# A nanobody against a helix and loop of a glyoxalase-like protein

A surface that mixes oily, polar and charged groups poses a particular problem: a binder must cover the hydrocarbon without stranding a hydrogen-bonding group or crowding like charges together. The site considered here, on a glyoxalase-like domain-containing protein from Synechococcales, is of this kind. A helix presents isoleucine and leucine alongside asparagine, serine, arginine and histidine, and the adjoining loop offers small side chains and exposed backbone.

Target sequence: MLAADDPAALARFYGALLEVEPQQGLSPSHWRLPWPAGGWLEVYGPSRSRPQQRQQGRLALCLQREADGTGTVARLNAWISRALHLGASALDPARQESFGAEAWLLDPEGNRLLLLVLP

Starting nanobody: QVQLVESVGGLVQPGDSLRLSCAASGPISTVLVYAWFRQVPGKEREFVSHILLDGRTKYADSVEGRFTISRDSAKRTVYLQMNTLAPEDTAAYYCAAFDVRYGTKLTEENFASWGQGTLVTVSS

In silico complex, binder last:
């Protein structure tokens, strides 16, 4: 589960990047979207009865796609530019690794996010 | 640093069309977004349009439906087609480029490279 200041907006951000439609949960402050590997990303607003403090740690979401031709970096740069349009912040330029191309970003609420394009 | 050079603008009549071009040179492989901004004399510079690497576009409400941004990667050129021009479109038009090495968010202040600007005047 991902705690959010604005769950609907954050769910729309990830939905746009993953090309899936967010679904409202049991309340206006609870949203969910299907995760590519299965399951759900749950996005919710913390409350006084269900508090969730902001945390700094080593956990980050990794969004993953396959290249659609040649140039994993080219596909990744297009994905980064879309993320920026949607309100993300760039931390690093795209980097080629042996397993694919990757770039670190912050989502619109400042959570660390890795975009990864596999060959 | 990426260099941007706008075409010459012009003086046109209401209802006319004009196409601006912006030639990009230098390390353009790092550019993630190209944009047009404009500044009406006496006002703050405002967003007009941008184009992403995947071809998605965004327009200010005041120009949507009349202006079209496009890009020719082979020519390293960005275009702004301005149709149905009106006196309120009179402004200096600026081409700009966003490069992740110089900015973290897609906002006007984070565009690293700018053209010198070109004046478009729509007479009454």
């Amino acid at each position: 589960m991902l705690a959010a200041d604005d769950p609907a907006a954050l769910a729309r951000f990830y939905g746009a990047l993953l090309e899936v439609e967010p679904q409202q949960g049991l309340s206006p402050s609870h949203w969910r979207l299907p995760w590519p590997a299965g399951g759900w990303l749950e996005v919710y607003g913390p409350s006084r009865s269900r508090p969730q403090q902001r945390q700094q740690g080593r956990l980050a979401l990794c969004l993953q796609r396959e290249a659609d031709g040649t140039g994993t970096v080219a596909r990744l740069n297009a994905w980064i530019s879309r993320a920026l349009h949607l309100g993300a912040s760039a931390l690093d330029p795209a980097r080629q690794e042996s397993f694919g191309a990757e770039a670190w970003l912050l989502d619109p609420e400042g959570n660390r996010l890795l975009l990864l394009v596999l060959p | 640093q990426v260099q941007l050079v706008e075409s010459v603008g012009g003086l046109v009549q209401p209802g006319d069309s004009l196409r601006l071009s912006c030639a990009a040179s230098g390390p353009i492989s790092t550019v993630l977004v190209y944009a047009w901004f404009r500044q009406v004399p006496g006002k703050e510079r405002e967003f007009v349009s941008h184009i992403l690497l995947d071809g998605r576009t965004k327009y200010a409400d005041s120009v949507e439906g009349r202006f079209t941004i496009s890009r020719d990667s082979a020519k390293r050129t960005v275009y702004l087609q301005m149709n149905t021009l009106a006196p309120e479109d009179t402004a200096a038009y600026y081409c700009a480029a966003f490069d992740v090495r110089y900015g973290t968010k897609l906002t006007e202040e984070n565009f690293a490279s700018w053209g010198q600007g070109t004046l478009v005047t729509v007479s009454s």

All structures and binding effects described here come from a computer model's assessment of the interface, and none has been measured. Residues are numbered sequentially along each chain, not by an antibody scheme.

At the start, the nanobody's CDR2 lies along the target helix between N77 and H85, and its CDR1 meets N77 and I80. CDR3 covers the target's L84 and reaches the loop from S89 to P93. Each mutant is compared with the template, the best design up to that point.

1. The CDR3 substitution F111→Y is expected to help. Neither ring makes a lasting contact with the target, so the interface does not explain the gain. The added hydroxyl may suit the residue's surroundings within the nanobody. This mutant becomes the template.

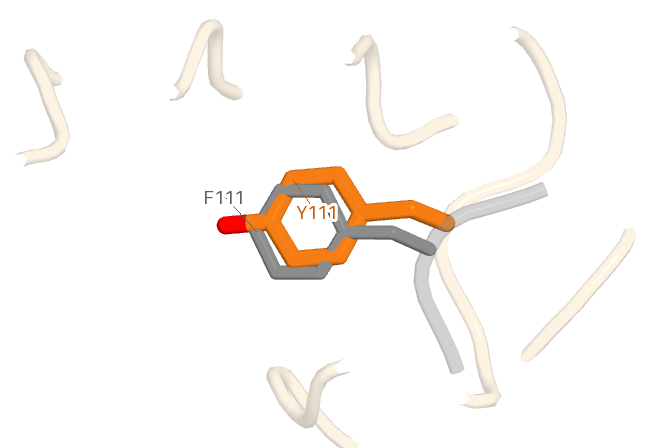
F111→Y, with no target residue near enough to draw; in all close-ups the old side chain is gray, the new one orange and target residues blue. Throughout, dashed lines are the polar contacts of just the one model drawn; only those that persist from model to model count as bonds in the text.

2. With R56→F in CDR2 and R101→V in CDR3, predicted affinity rises. The binder's R56 lies against the target's R82, bringing two positive charges together. F56 keeps that contact without the charge and also reaches the target's H85, while the binder's D54 gains a salt bridge to R82. V101 only grazes the target's P93, which R101 rests against. Relief of repulsion around R82 is a plausible cause, although the two substitutions are not tested separately. Both are carried forward.

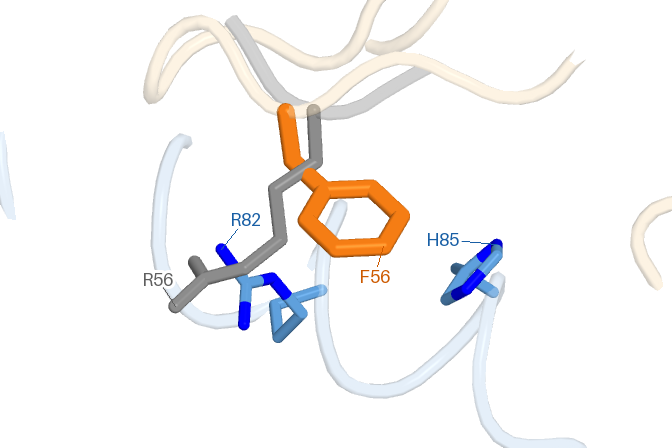
R56→F beside the target's R82 and H85.

3. K58→L in CDR2, paired with T104→F in CDR3, leaves predicted affinity about the same. Leucine lies against the target's H85 as lysine does, suggesting that the hydrocarbon portion suffices for this contact. Residue 104 keeps its hydrogen bond to the target's A90, which joins backbone to backbone and needs no particular side chain. The binder's L53 adds a contact with the target's S81, to no evident net benefit. The template is unchanged.

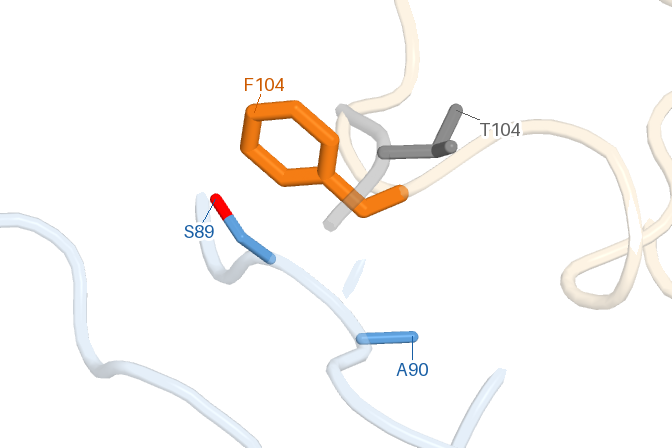
T104→F near the target's S89 and A90.

4. The calculation is essentially indifferent to E109→K in CDR3. Neither side chain engages the target steadily, which may be why reversing the charge matters so little. New contacts elsewhere, from the binder's L32 to the target's L84 and from its V100 to the target's D92, bring no clear advantage. E109 stays.

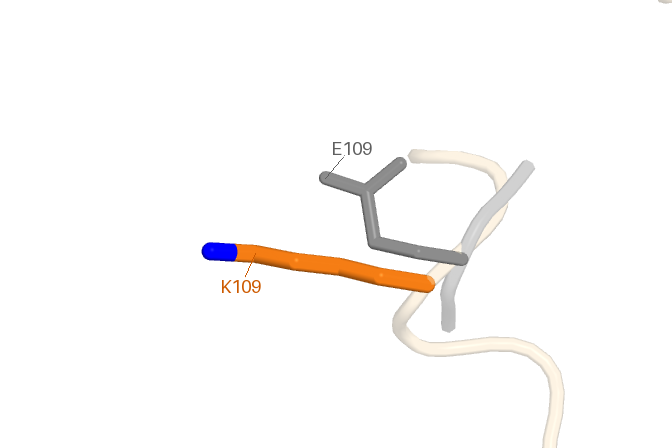
E109→K, with no target residue close enough to be shown.

5. A mutant with three CDR1 substitutions, I28→T, S29→F and L32→F, is more likely to bind, by the model. Yet none of the new residues holds a steady contact with the target. Position 28 has none to begin with, S29 only brushes the target's N77, and the contacts of L32 with N77 and I80 disappear. The binder's V100 takes over those two helix residues, leaving the target's A90, and L53 gains the target's S81. The benefit may therefore be indirect, through a resettling of the binder's loops, and cannot be assigned to one substitution. All three enter the template.

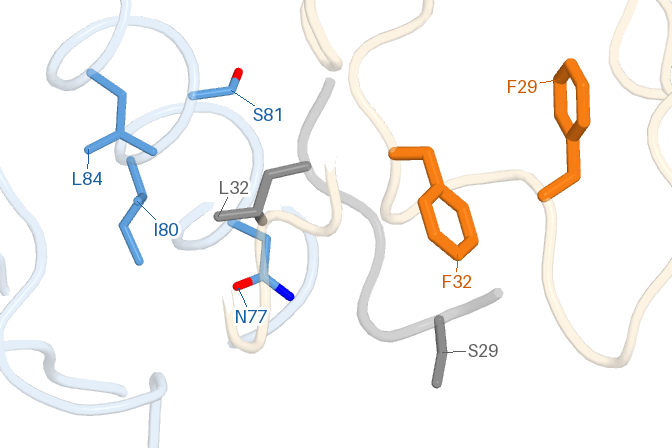
L32→F and S29→F, shown with the target's N77, I80, S81 and L84.

6. Combining T28→I, F56→R and V101→R, each a return to the starting residue, is expected to hurt. Position 28 remains away from the target, and position 101 skims its N77 and P93 with either side chain. R56 finds a salt bridge to the target's E19, and the binder's K105 picks up the target's S89. However, R56 gives up H85 and again sits near the positive R82, whose bridge to the binder's D54 is lost. Together with mutant 2, this suggests that the charges around R82 matter more than the new ion pair. The template stands.

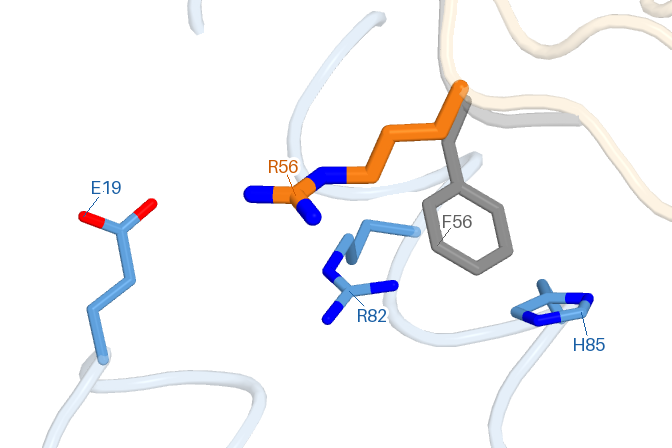
F56→R among the target's E19, R82 and H85.

7. Predicted affinity falls sharply with H50→Q, D54→R and K58→T in CDR2. The model cannot place this mutant reliably, so only the template's contacts can guide an explanation. There, H50 hydrogen-bonds to the target's H85, K58 lies against the same ring, and D54 pairs with R82. Arginine at 54 would replace attraction with repulsion, while the other substitutions could loosen the hold on H85. None is kept.

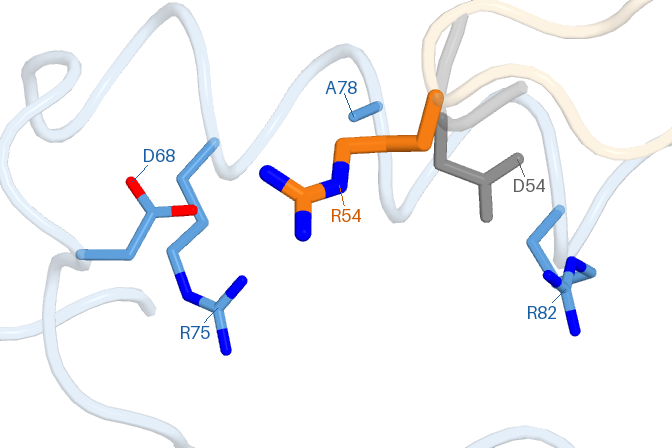
D54→R, laid onto the template's pose, with the target's D68, R75, A78 and R82.

8. The CDR2 set L52→T, D54→Y and K58→Q is strongly disfavored by the calculation. No dependable binding arrangement emerges. In the template, L52 spans the target's S81, R82 and H85, a stretch that the shorter, more polar threonine would probably cover less well. Tyrosine cannot supply the negative charge that D54 offers R82, and glutamine alters the contact with H85. The individual costs are unknown, and the template is retained.

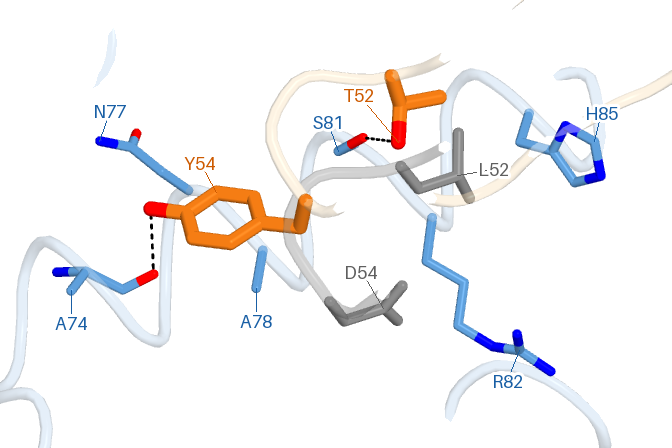
D54→Y and L52→T against the target's A74, N77, A78, S81, R82 and H85.

9. G103→Y with L106→K, both in CDR3, makes the nanobody far less likely to bind, by the model. Its position on the target becomes uncertain. The template's L106 rests on the target's L84 and H85, where lysine would bring a charge to a largely nonpolar contact. G103 makes only glancing contact with the target's A90, but it adjoins the backbone hydrogen bond of T104, and tyrosine could crowd or reshape this segment. Neither substitution is adopted.

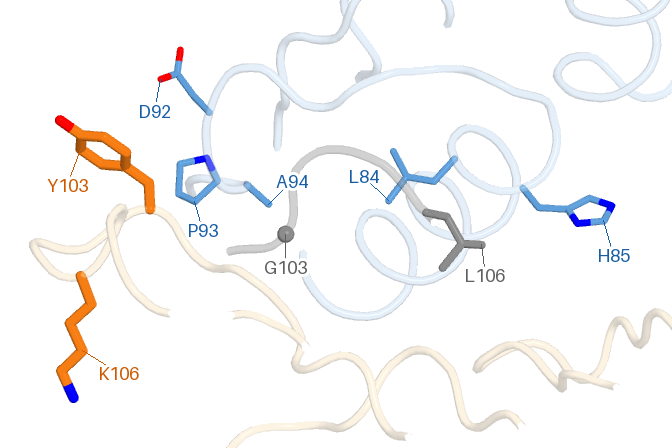
G103→Y and L106→K, superimposed on the template's pose, with the target's L84, H85, D92, P93 and A94.

10. Changing three consecutive CDR2 residues, L52→F, L53→R and D54→E, is expected to hurt badly. The resulting complex is too uncertain to read for contacts. In the template, L53 covers the target's N77, A78 and S81 and makes a backbone hydrogen bond to S81. Arginine here would add positive charge near the target's R82, and phenylalanine at 52 may be too bulky against the helix. Glutamate keeps the charge of D54, though with a longer reach, and does not rescue the combination. The template remains.

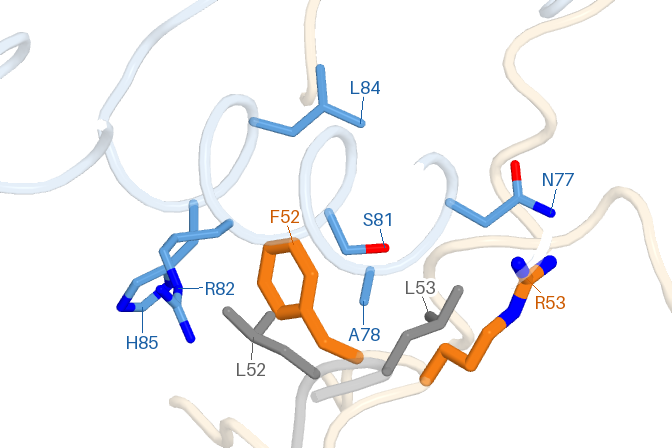
L52→F and L53→R along the target's N77, A78, S81, R82, L84 and H85.

11. For L52→H, D54→Q and F56→Y in CDR2, the drop in predicted affinity is large. The model settles on no trustworthy placement. All three original residues meet the target's R82, and L52 and F56 also meet H85. The substitutions make both hydrophobic side chains more polar and remove the acid, which plausibly weakens the packing and the ion pair at once. They are discarded.

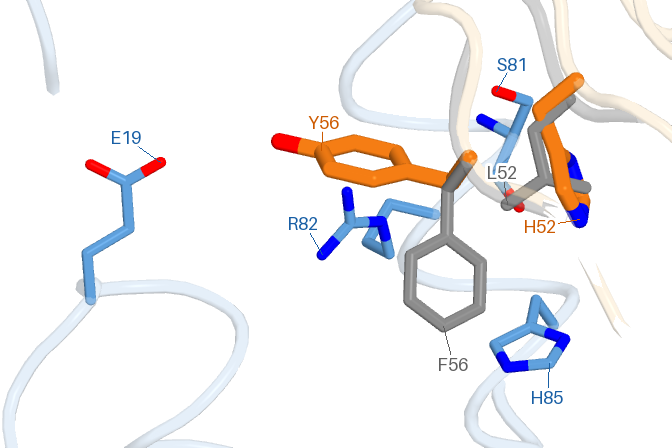
L52→H and F56→Y, overlaid on the template's pose, with the target's E19, S81, R82 and H85.

12. The calculation heavily disfavors L52→M, D54→N and F56→Y. Although chemically mild, these CDR2 changes leave no credible model of the complex. Methionine remains hydrophobic and tyrosine aromatic, while asparagine has the shape of aspartate without its charge. Loss of the salt bridge to the target's R82 is thus a reasonable suspect, but D54 is never changed alone, and positions 52 and 56 may share the cost. The template is kept.

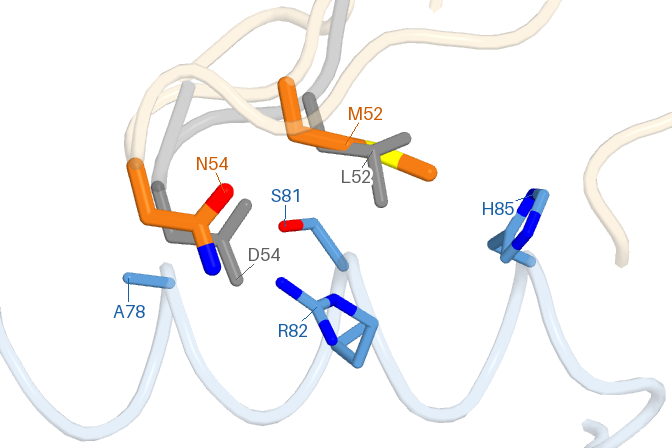
L52→M and D54→N, placed on the template's pose, with the target's A78, S81, R82 and H85.

13. Y102→H in CDR3 is expected to make little difference. Tyrosine leans on the target's P93, whereas histidine has no persistent partner. Aromatic rings often associate well with proline, but this contact at the edge of the site appears dispensable. With no gain from the change, Y102 stays.

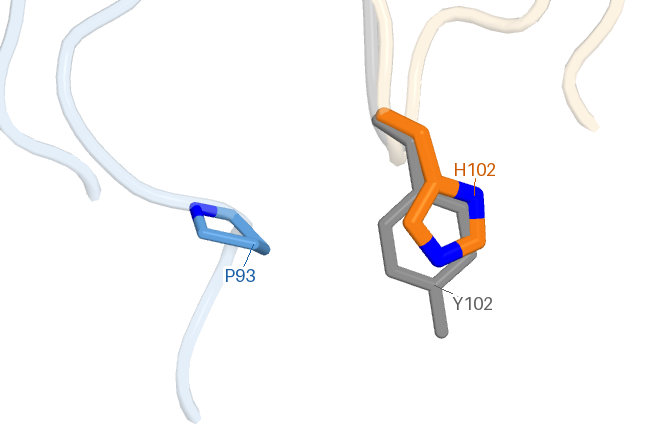
Y102→H near the target's P93.

14. When F56→L in CDR2 accompanies L106→H in CDR3, predicted affinity falls steeply. Where this mutant would sit is unclear. In the template, both residues touch the target's H85, with F56 also on R82 and L106 on L84. Leucine at 56 lacks a flat aromatic face, and histidine at 106 brings polarity to a hydrophobic contact, as lysine does in mutant 9. Either could be responsible, and neither is carried forward.

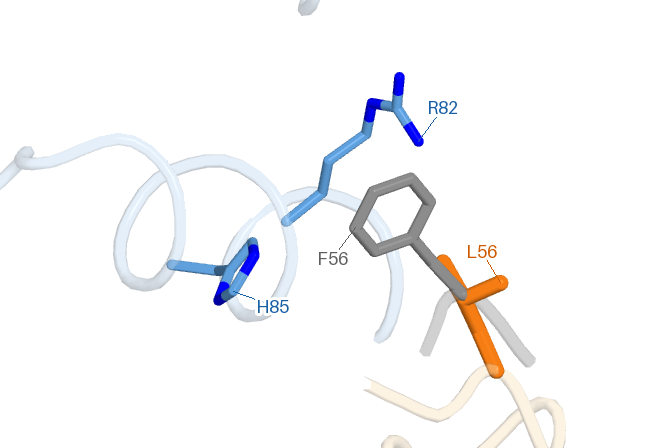
F56→L beside the target's R82 and H85.

15. F98→V in CDR3 yields a mutant far less likely to bind, by the model. Phenylalanine reaches the target's L84, while the shorter valine loses steady contact. The binder's loop adjusts: V100 meets L84, V101 settles on the target's P93, and the backbone hydrogen bond to its A90 passes from T104 to G103. These replacements evidently do not compensate. Because this substitution is made alone, the loss traces to position 98, whose ring probably both covers L84 and supports the loop's shape. F98 is retained.

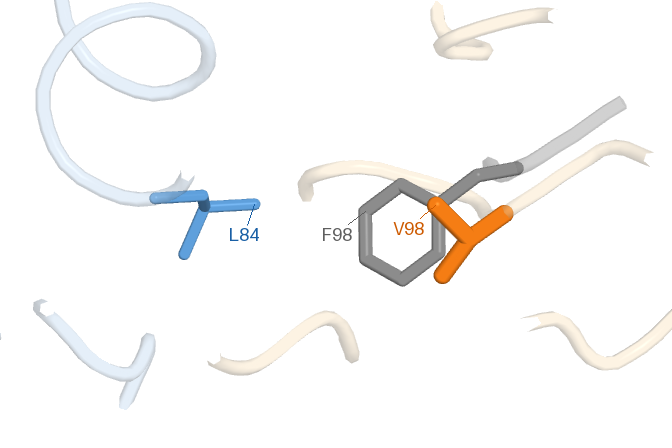
F98→V next to the target's L84.

The best design overall is mutant 5, which carries I28→T, S29→F, L32→F, R56→F, R101→V and F111→Y. The calculation strongly favors it over the starting nanobody, although its modelled interface is only moderately confident.

Final nanobody: QVQLVESVGGLVQPGDSLRLSCAASGPTFTVFVYAWFRQVPGKEREFVSHILLDGFTKYADSVEGRFTISRDSAKRTVYLQMNTLAPEDTAAYYCAAFDVVYGTKLTEENYASWGQGTLVTVSS

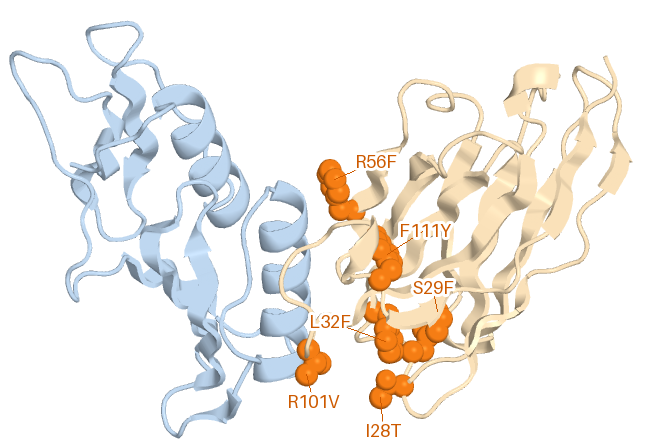
The final complex, with the target pale blue, the binder pale orange and the side chains that differ from the start as orange spheres.

The predictions favor a binder that covers the target helix with hydrophobic side chains and answers its R82 with an acid. In CDR2, this means leucines at 52 and 53 along the helix, aspartate at 54, phenylalanine at 56 across R82 and H85, and histidine at 50 hydrogen-bonded to H85. In CDR3, the target's L84 is best served by a large ring at 98 and leucine at 106, while V100 covers N77 and I80 and the backbone of 104 bonds to A90. Of these preferences, only that for F98 rests on a single substitution; the rest are inferred from combined changes and modelled contacts.

The model tolerates leucine at 58 together with phenylalanine at 104, histidine at 102 and lysine at 109. Its results argue against placing positive charge near the target's R82, removing the acid that pairs with it, making the contacts at 52 and 106 polar, or shrinking the ring at 98.